# Fitting a helical minibinder to a DUF721 protein

The target is a DUF721 domain-containing protein from Inhella, or possibly one domain of it. The site combines a largely hydrophobic helical stretch near the N-terminus with the face of neighbouring strands. A 91-residue minibinder meets both with its third and fourth helices.

Target sequence: MRPSRPTPPAVPAPLSVQQALRASDPLRELGRRMAASRDCLECVKVAIPPSLRGVVQAGPVDESGWTLLVQNAAAAAKLRQLKPHLDLLLAERMGAGIALRIKVLTQS

Starting binder: SLREELEEMERELDDNPEEAIRAARRLLRFAERNGYDPEIADAIKQLLNFLSFYEEEDRESGGPSGSDAESVQLIAAYIIAIIRYLPRQLQ

Folding the sequences together gives this model.
């Protein structure tokens, strides 16, 4: 919306979730990390066998890199065999600085 | 209704991340059952997955790191913002 400028917040009541999240620098950064996590999964998904796609989830992006969450150890072992290819896909699309970690969650 | 459920959750919120996480799971179940805004439901799922990761890391390392604790608090704040302000969008 072009015609209005936001006033400095003293305690404004934001009209939407998006406005509330934009009002905080740390929450905006978390939103960016959430989007980056989804992008990382989309980048590697083409190399993940369809039978394994239902057991993977996008995990956090942080200073250690990006974590791919996997429901069980057998699937994780198969994905670790694919890791060199997954690393290549990430580097091509997301930049060479993102390390891939594969982590098994014990709960689904 | 969804609006009434969210207003009840907001009244029950406190600063405790455990309460925010419980509210998020409740909201996700309600959203999935009623087919509401899939973008919000997906964001909540993603945040809950991040929390599961940090809980597992803390269990394996024998306690939270400072960086993990900050991440958990921030995720809780994000969830609280959703619960507080989503009813305003439902009008």
């Amino acid at each position: 919306m072009r015609p209005s400028r936001p006033t400095p917040p003293a305690v404004p009541a934001p009209l939407s979730v998006q406005q509330a999240l934009r009002a905080s620098d740390p929450l905006r950064e978390l939103g960016r990390r959430m989007a980056a996590s989804r992008d990382c999964l989309e980048c590697v998904k083409v190399a993940i066998p369809p039978s394994l796609r239902g057991v993977v989830q996008a995990g956090p992006v942080d200073e250690s890199g990006w974590t791919l969450l996997v429901q069980n150890a057998a699937a994780a072992a198969k994905l670790r065999q694919l890791k060199p290819h997954l690393d290549l896909l990430l580097a091509e699309r997301m930049g060479a600085g993102i390390a891939l970690r594969i982590k098994v969650l014990t709960q689904s | 209704s969804l609006r009434e459920e969210l207003e009840e959750m907001e009244r029950e919120l406190d600063d405790n991340p455990e309460e925010a996480i419980r509210a998020a799971r409740r909201l996700l179940r309600f959203a999935e059952r009623n087919g509401y805004d899939p973008e919000i439901a997906d964001a909540i799922k993603q945040l809950l997955n991040f929390l599961s990761f940090y809980e597992e890391e803390d269990r394996e390392s024998g306690g939270p790191s400072g960086s993990d604790a900050e991440s958990v608090q921030l995720i809780a704040a994000y969830i609280i913002a959703i619960i507080r302000y989503l009813p305003r969008q439902l009008q």

Every structure here is predicted, and every binding outcome is computed from those structures, not measured. Each mutant is made from the best design so far, the parent, and compared with it. Substitutions are always in the binder, and the residues they contact belong to the target.

## The edges and centre of the interface

The first mutant is Arg59Lys + Leu74Met. In the starting binder, Arg59 hydrogen-bonds to the target's Thr106, while Leu74 rests on its Pro26, Leu27 and Leu30. Predicted binding is far weaker. Neither new side chain finds a lasting partner, the pose shifts, and the binder's Tyr85 and Leu86 leave the target's Val17. Either substitution could be responsible.

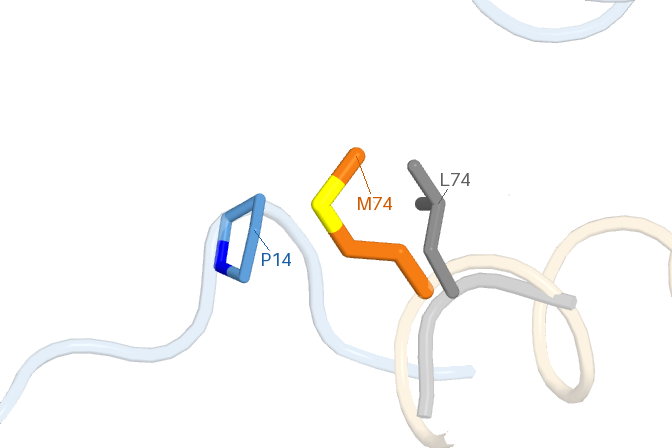
Leu74Met near the target's Pro14, with the old binder overlaid on the new pose, the old side chain gray, the new one orange and target residues blue. Each close-up shows one of several predicted models, with close polar atoms joined by dashes; the text goes by what most predictions agree on, which may be fewer bonds.

Leu47Trp + Phe53Leu changes both sides of helix 3. Leu47 lies against the target's Leu30 and Met34, and Phe53 covers Pro60, Thr67, Leu69 and Lys103 on the strand face. This mutant scores far below the parent, and no reliable binding arrangement emerges. Tryptophan may crowd the target's helix, leucine may cover too little of the strands, or both.

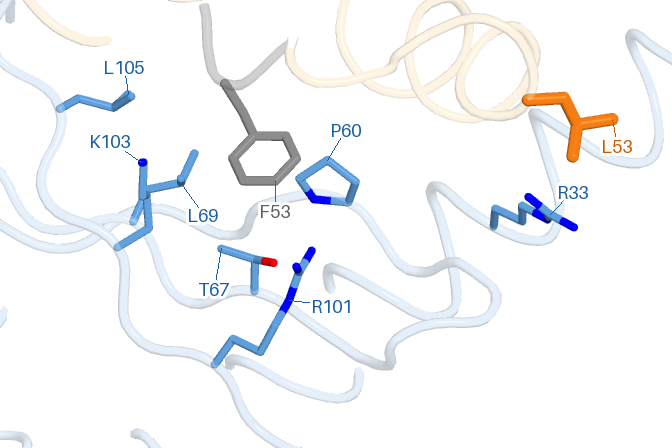
Phe53Leu, overlaid on the parent's pose, among the target's Pro60, Thr67, Leu69 and Lys103.

In Tyr54Ile + Gln89Ser, the outgoing tyrosine touches the target's Pro60, and the glutamine sits against Ser16 and Val17, hydrogen-bonding to the latter's backbone. The pair is predicted to be neutral, so the parent stays. Ile54 has no persistent contact and Ser89 only grazes its neighbours, suggesting that the original contacts contribute little.

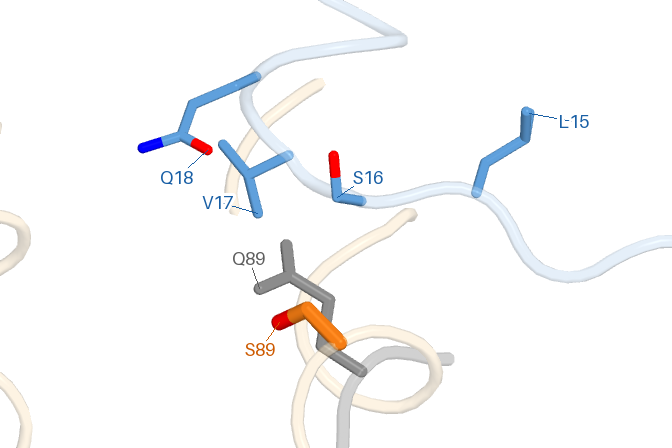
Gln89Ser beside the target's Ser16 and Val17.

Next comes Ala43Tyr + Tyr85Leu. Ala43 just brushes the target's Met34, whereas Tyr85 lies across Pro14, Val17 and Ala20. The mutant is predicted to bind worse and is dropped. Tyr43 reaches the target's Gln18 and Met34, but Leu85 keeps only Ala20, and the binder's Leu74 loses Leu27. In this pose, the added packing may not repay what is lost.

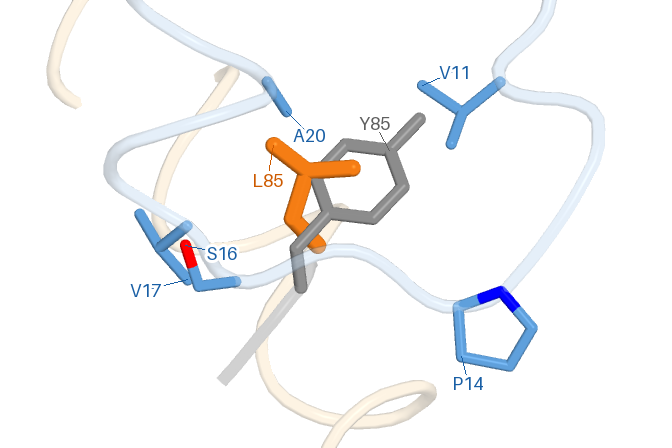
Tyr85Leu near the target's Pro14, Val17 and Ala20.

Ala77Met lengthens a helix 4 side chain that scarcely reaches the target's Leu27. Predicted binding is essentially unchanged. Methionine makes the same glancing contact, so its extra length apparently finds nothing to fill.

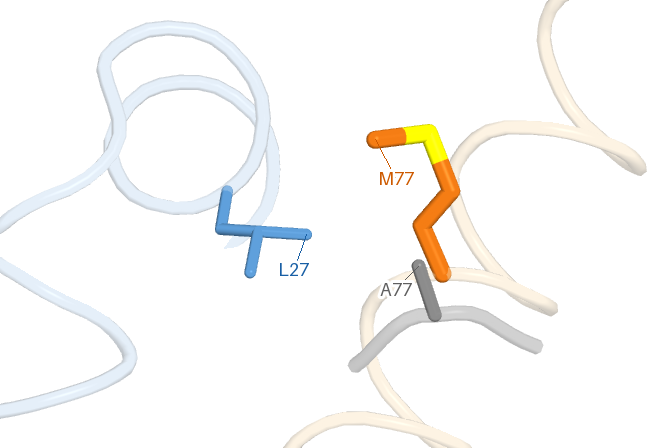
Ala77Met next to the target's Leu27.

## Helix 3 against Met34 and the strands

Gln46Trp replaces a residue that nestles against the target's Met34 and Arg38, hydrogen-bonding to Arg38 and to the backbone of Met34. The substitution is predicted to be strongly deleterious, and the model cannot place the binder with confidence. A large, rigid indole probably does not fit where the slender glutamine does.

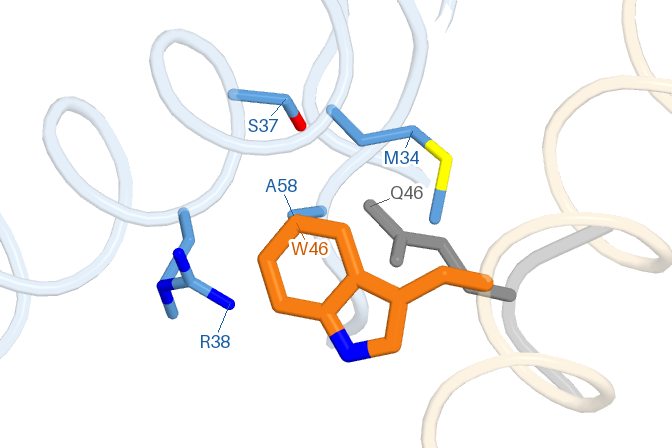
Gln46Trp among the target's Met34, Ser37 and Arg38.

Ala43Arg + Phe53Pro alters the alanine at the fringe of the target's Met34 and the ring covering its strand face. The mutant is predicted to bind far more weakly, again without a dependable pose. Proline removes the aromatic surface and tends to disrupt helices, making it a natural suspect, although a charge beside hydrophobic Met34 could also hurt.

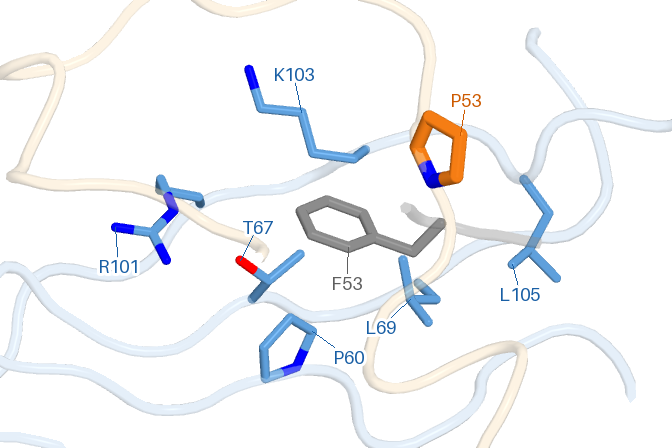
Phe53Pro facing the target's Pro60, Thr67, Leu69 and Lys103.

## Helix 4 and the hydrophobic patch

Leu74Ala trims the side chain resting on the target's Pro26, Leu27 and Leu30. It is predicted to be beneficial, and the mutant becomes the parent. Ala74 only skims Leu27 and Leu30, but elsewhere the binder's Ile40 gains packing on the target's Val17, and Asn49 on Gln57, while Leu86 loses Val17. A small residue may let the helices settle more comfortably, which would also fit the poor showing of the mutant carrying Met74.

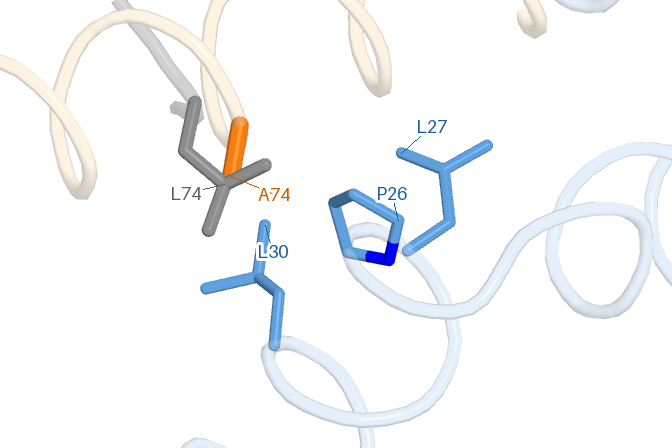
Leu74Ala opposite the target's Pro26, Leu27 and Leu30.

Glu55Ala + Tyr78Phe pairs a position without steady target contact with one set against the target's Leu21, Leu27, Leu30 and Met34. Predicted binding is stronger, and both substitutions are carried forward. Ala55 remains out of contact. The pose shifts, with Phe78 now on the target's Val17, Ala20 and Leu21; the binder's Ala43 reaches Val17, and Tyr85 leaves Val17 and Ala20. Shedding a hydroxyl plausibly suits such oily surroundings, though a contribution from Ala55 cannot be excluded.

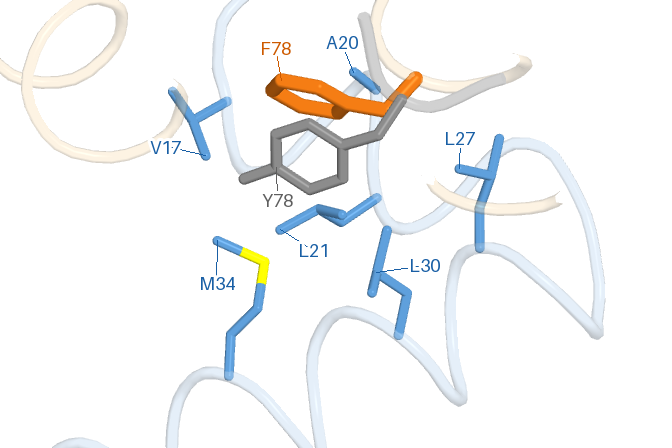
Tyr78Phe in the patch formed by the target's Val17, Ala20, Leu21, Leu27, Leu30 and Met34.

## Around Met34 and Val17

Gln46Asp + Ala81Ile changes the glutamine bonded to the target's Met34 and Arg38, along with an alanine that brushes Leu15. The mutant scores level with the parent and is not kept. Asp46 loses the hydrogen bonds and forms no salt bridge with Arg38, while Ile81 makes only light contacts. Unless isoleucine masks a loss, those bonds look dispensable, which points to bulk as the trouble with Trp46.

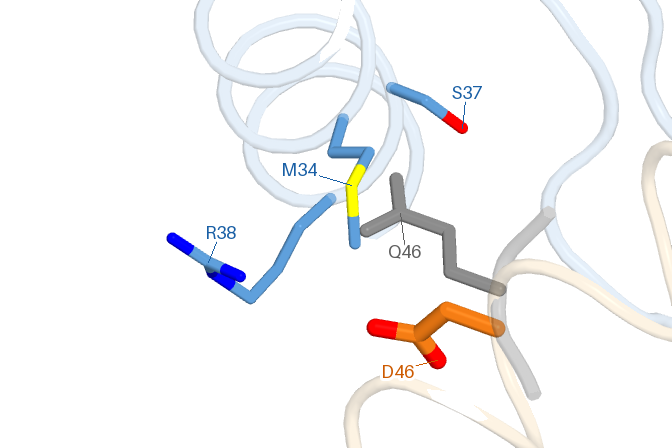
Gln46Asp beside the target's Met34, Ser37 and Arg38.

Ala43Tyr + Tyr85Leu now returns in the current parent, where Ala43 sits on the target's Val17 and Tyr85 on Leu15. This time the mutant is predicted to bind more tightly, and it takes over as parent. The pose shifts, with Tyr43 spanning the target's Val17 and Met34 and Leu85 lying on Ser16 and Val17. The binder's Phe78 adds Leu30 and Met34, and Glu39 hydrogen-bonds to Gln18.

The same pair thus has opposite effects in different backgrounds. The intervening substitutions probably reposition the helices so that both new side chains can reach Val17.

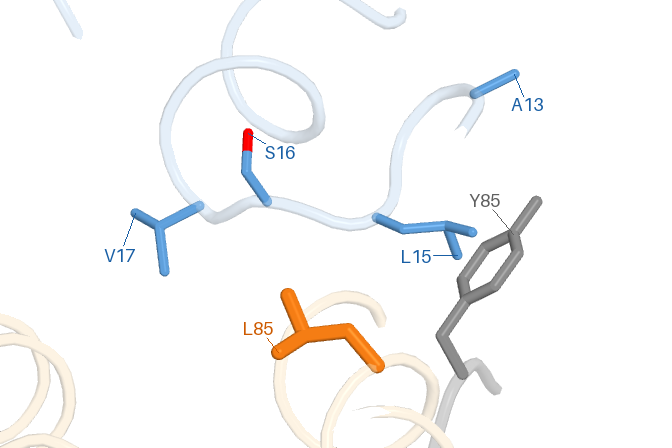
Tyr85Leu alongside the target's Leu15, Ser16 and Val17.

## The aromatic core

Asn49Asp + Phe50Leu changes the middle of helix 3. Asn49 leans on the target's Gln57, and Phe50 bridges helix and strand through Met34, Ser37, Gly59 and Pro60. Predicted binding is much weaker. The binder adopts a different pose, with Leu50 on the target's Leu27, Leu30 and Gly31 and Asp49 grazing Leu27. Losing the bridging ring is a plausible cause, but the new charge is not tested separately.

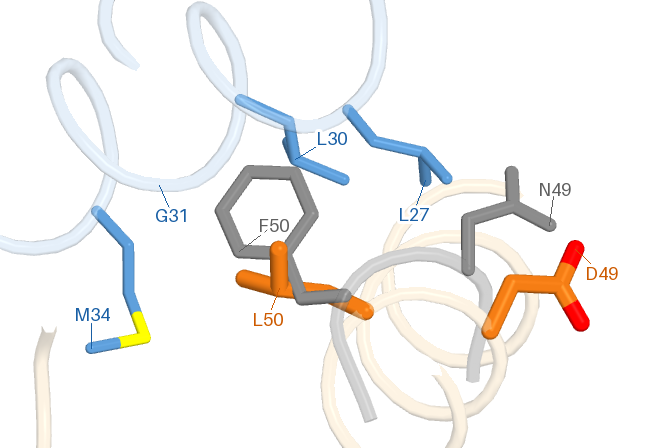
Asn49Asp + Phe50Leu near the target's Leu27, Leu30, Gly31 and Met34, with the old binder overlaid on the new pose.

Phe78Thr removes a ring that by now touches the target's Val17, Ala20, Leu21, Leu27, Leu30 and Met34. The mutant scores far below the parent. Threonine holds on to Leu21 alone. Since this is the only substitution, it is good evidence that the patch needs a large hydrophobic side chain, which a short polar one cannot replace.

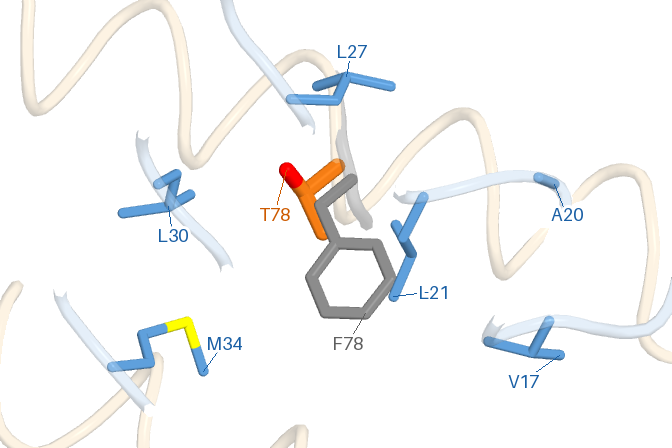
Phe78Thr surrounded by the target's Val17, Leu21, Leu27, Leu30 and Met34.

## The rim and the outer surface

In Ile40Val + Glu56Gln, the isoleucine has only a faint contact with the target's Val17, and the glutamate rests on Leu105. The combination is predicted to be neutral. Val40 remains marginal, while Gln56 adds packing on the target's Lys103 and hydrogen bonds to Val104 and Thr106. Such bonds at an exposed edge may do little more than replace bonds to water.

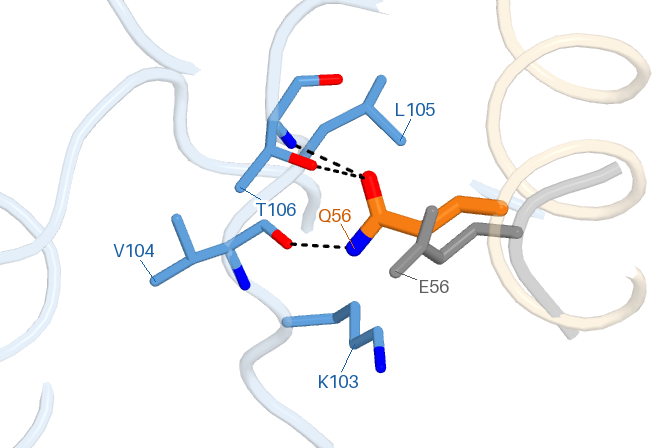
Glu56Gln beside the target's Lys103, Val104, Leu105 and Thr106.

Lys45Arg + Gln91Ala involves residues with no lasting hold on the target, one in helix 3 and one at the binder's C-terminus. The mutant is predicted to bind about as well as the parent. Both replacements also stay clear of the target, which likely explains the indifference.

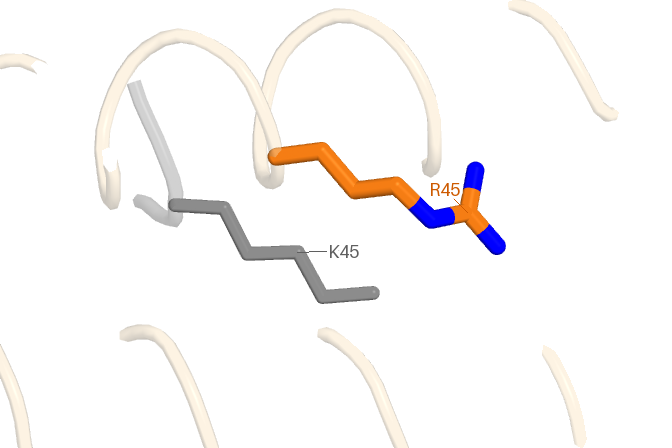
Lys45Arg, with no target residue near enough to show.

Glu7Arg reverses a charge on helix 1, away from the interface. Predicted binding holds steady. Arginine finds no partner either, so the charge here seems to matter little.

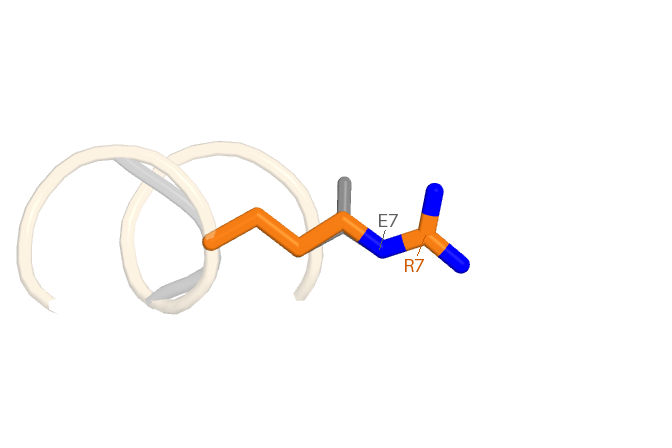
Glu7Arg, with the old binder overlaid on the new pose and no target residue within range.

Lys45Arg + Leu47Ser combines the non-contacting lysine with a leucine that, in this parent, lies against the target's Met34. The mutant scores on a par with the parent, which is retained. Arg45 still has no partner, and Ser47 hardly reaches Met34. The binder's Tyr43, Phe50 and Phe78 may already cover that methionine well enough.

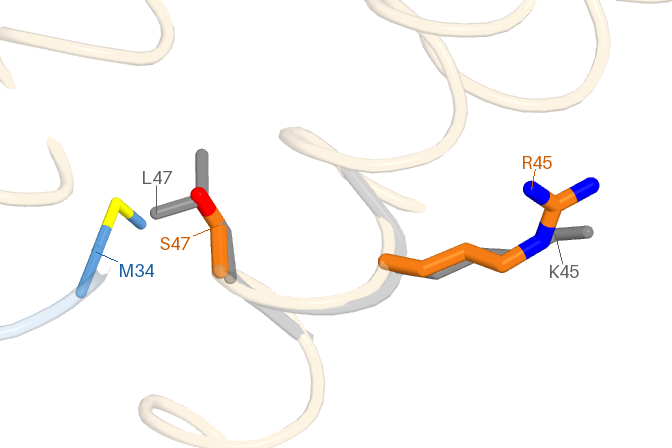
Lys45Arg + Leu47Ser, shown with the target's Met34.

## What this target wants

The best design overall carries Ala43Tyr + Glu55Ala + Leu74Ala + Tyr78Phe + Tyr85Leu. It is predicted to bind far better than the starting binder, with a confidently modelled interface.

Final binder: SLREELEEMERELDDNPEEAIRAARRLLRFAERNGYDPEIADYIKQLLNFLSFYAEEDRESGGPSGSDAESVQAIAAFIIAIIRLLPRQLQ

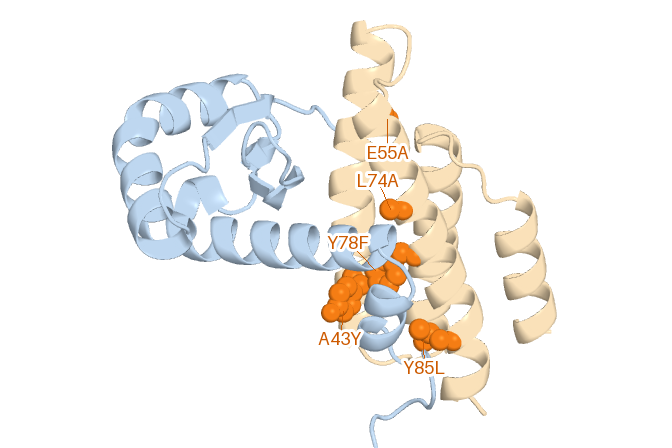
The final complex, with the target pale blue, the binder pale orange and the side chains that differ from the start as orange spheres.

The predictions favor a hydrophobic, largely aromatic centre. The clearest requirement is a large nonpolar side chain at binder position 78, where phenylalanine fills the patch running from the target's Val17 to Met34. The binder's Phe50 and Phe53 extend that coverage onto the strands and look worth keeping, although each is only replaced alongside another residue.

Around this centre, the predictions favor a small residue at binder position 74 and a modest, polar one at 46. Tyr43 and Leu85 suit the target's Val17 as a pair, but only in the background containing Ala55, Ala74 and Phe78. The binder's Glu57 and Glu60 form salt bridges with the target's Lys103, though their contribution is untested.

The changes to avoid are tryptophan at binder position 46 and a short polar residue at 78 and, less certainly, smaller side chains at 50 or 53, bulk at 47 and proline within helix 3. Extra contacts at the rim and changes on the outer surface bring no predicted gain.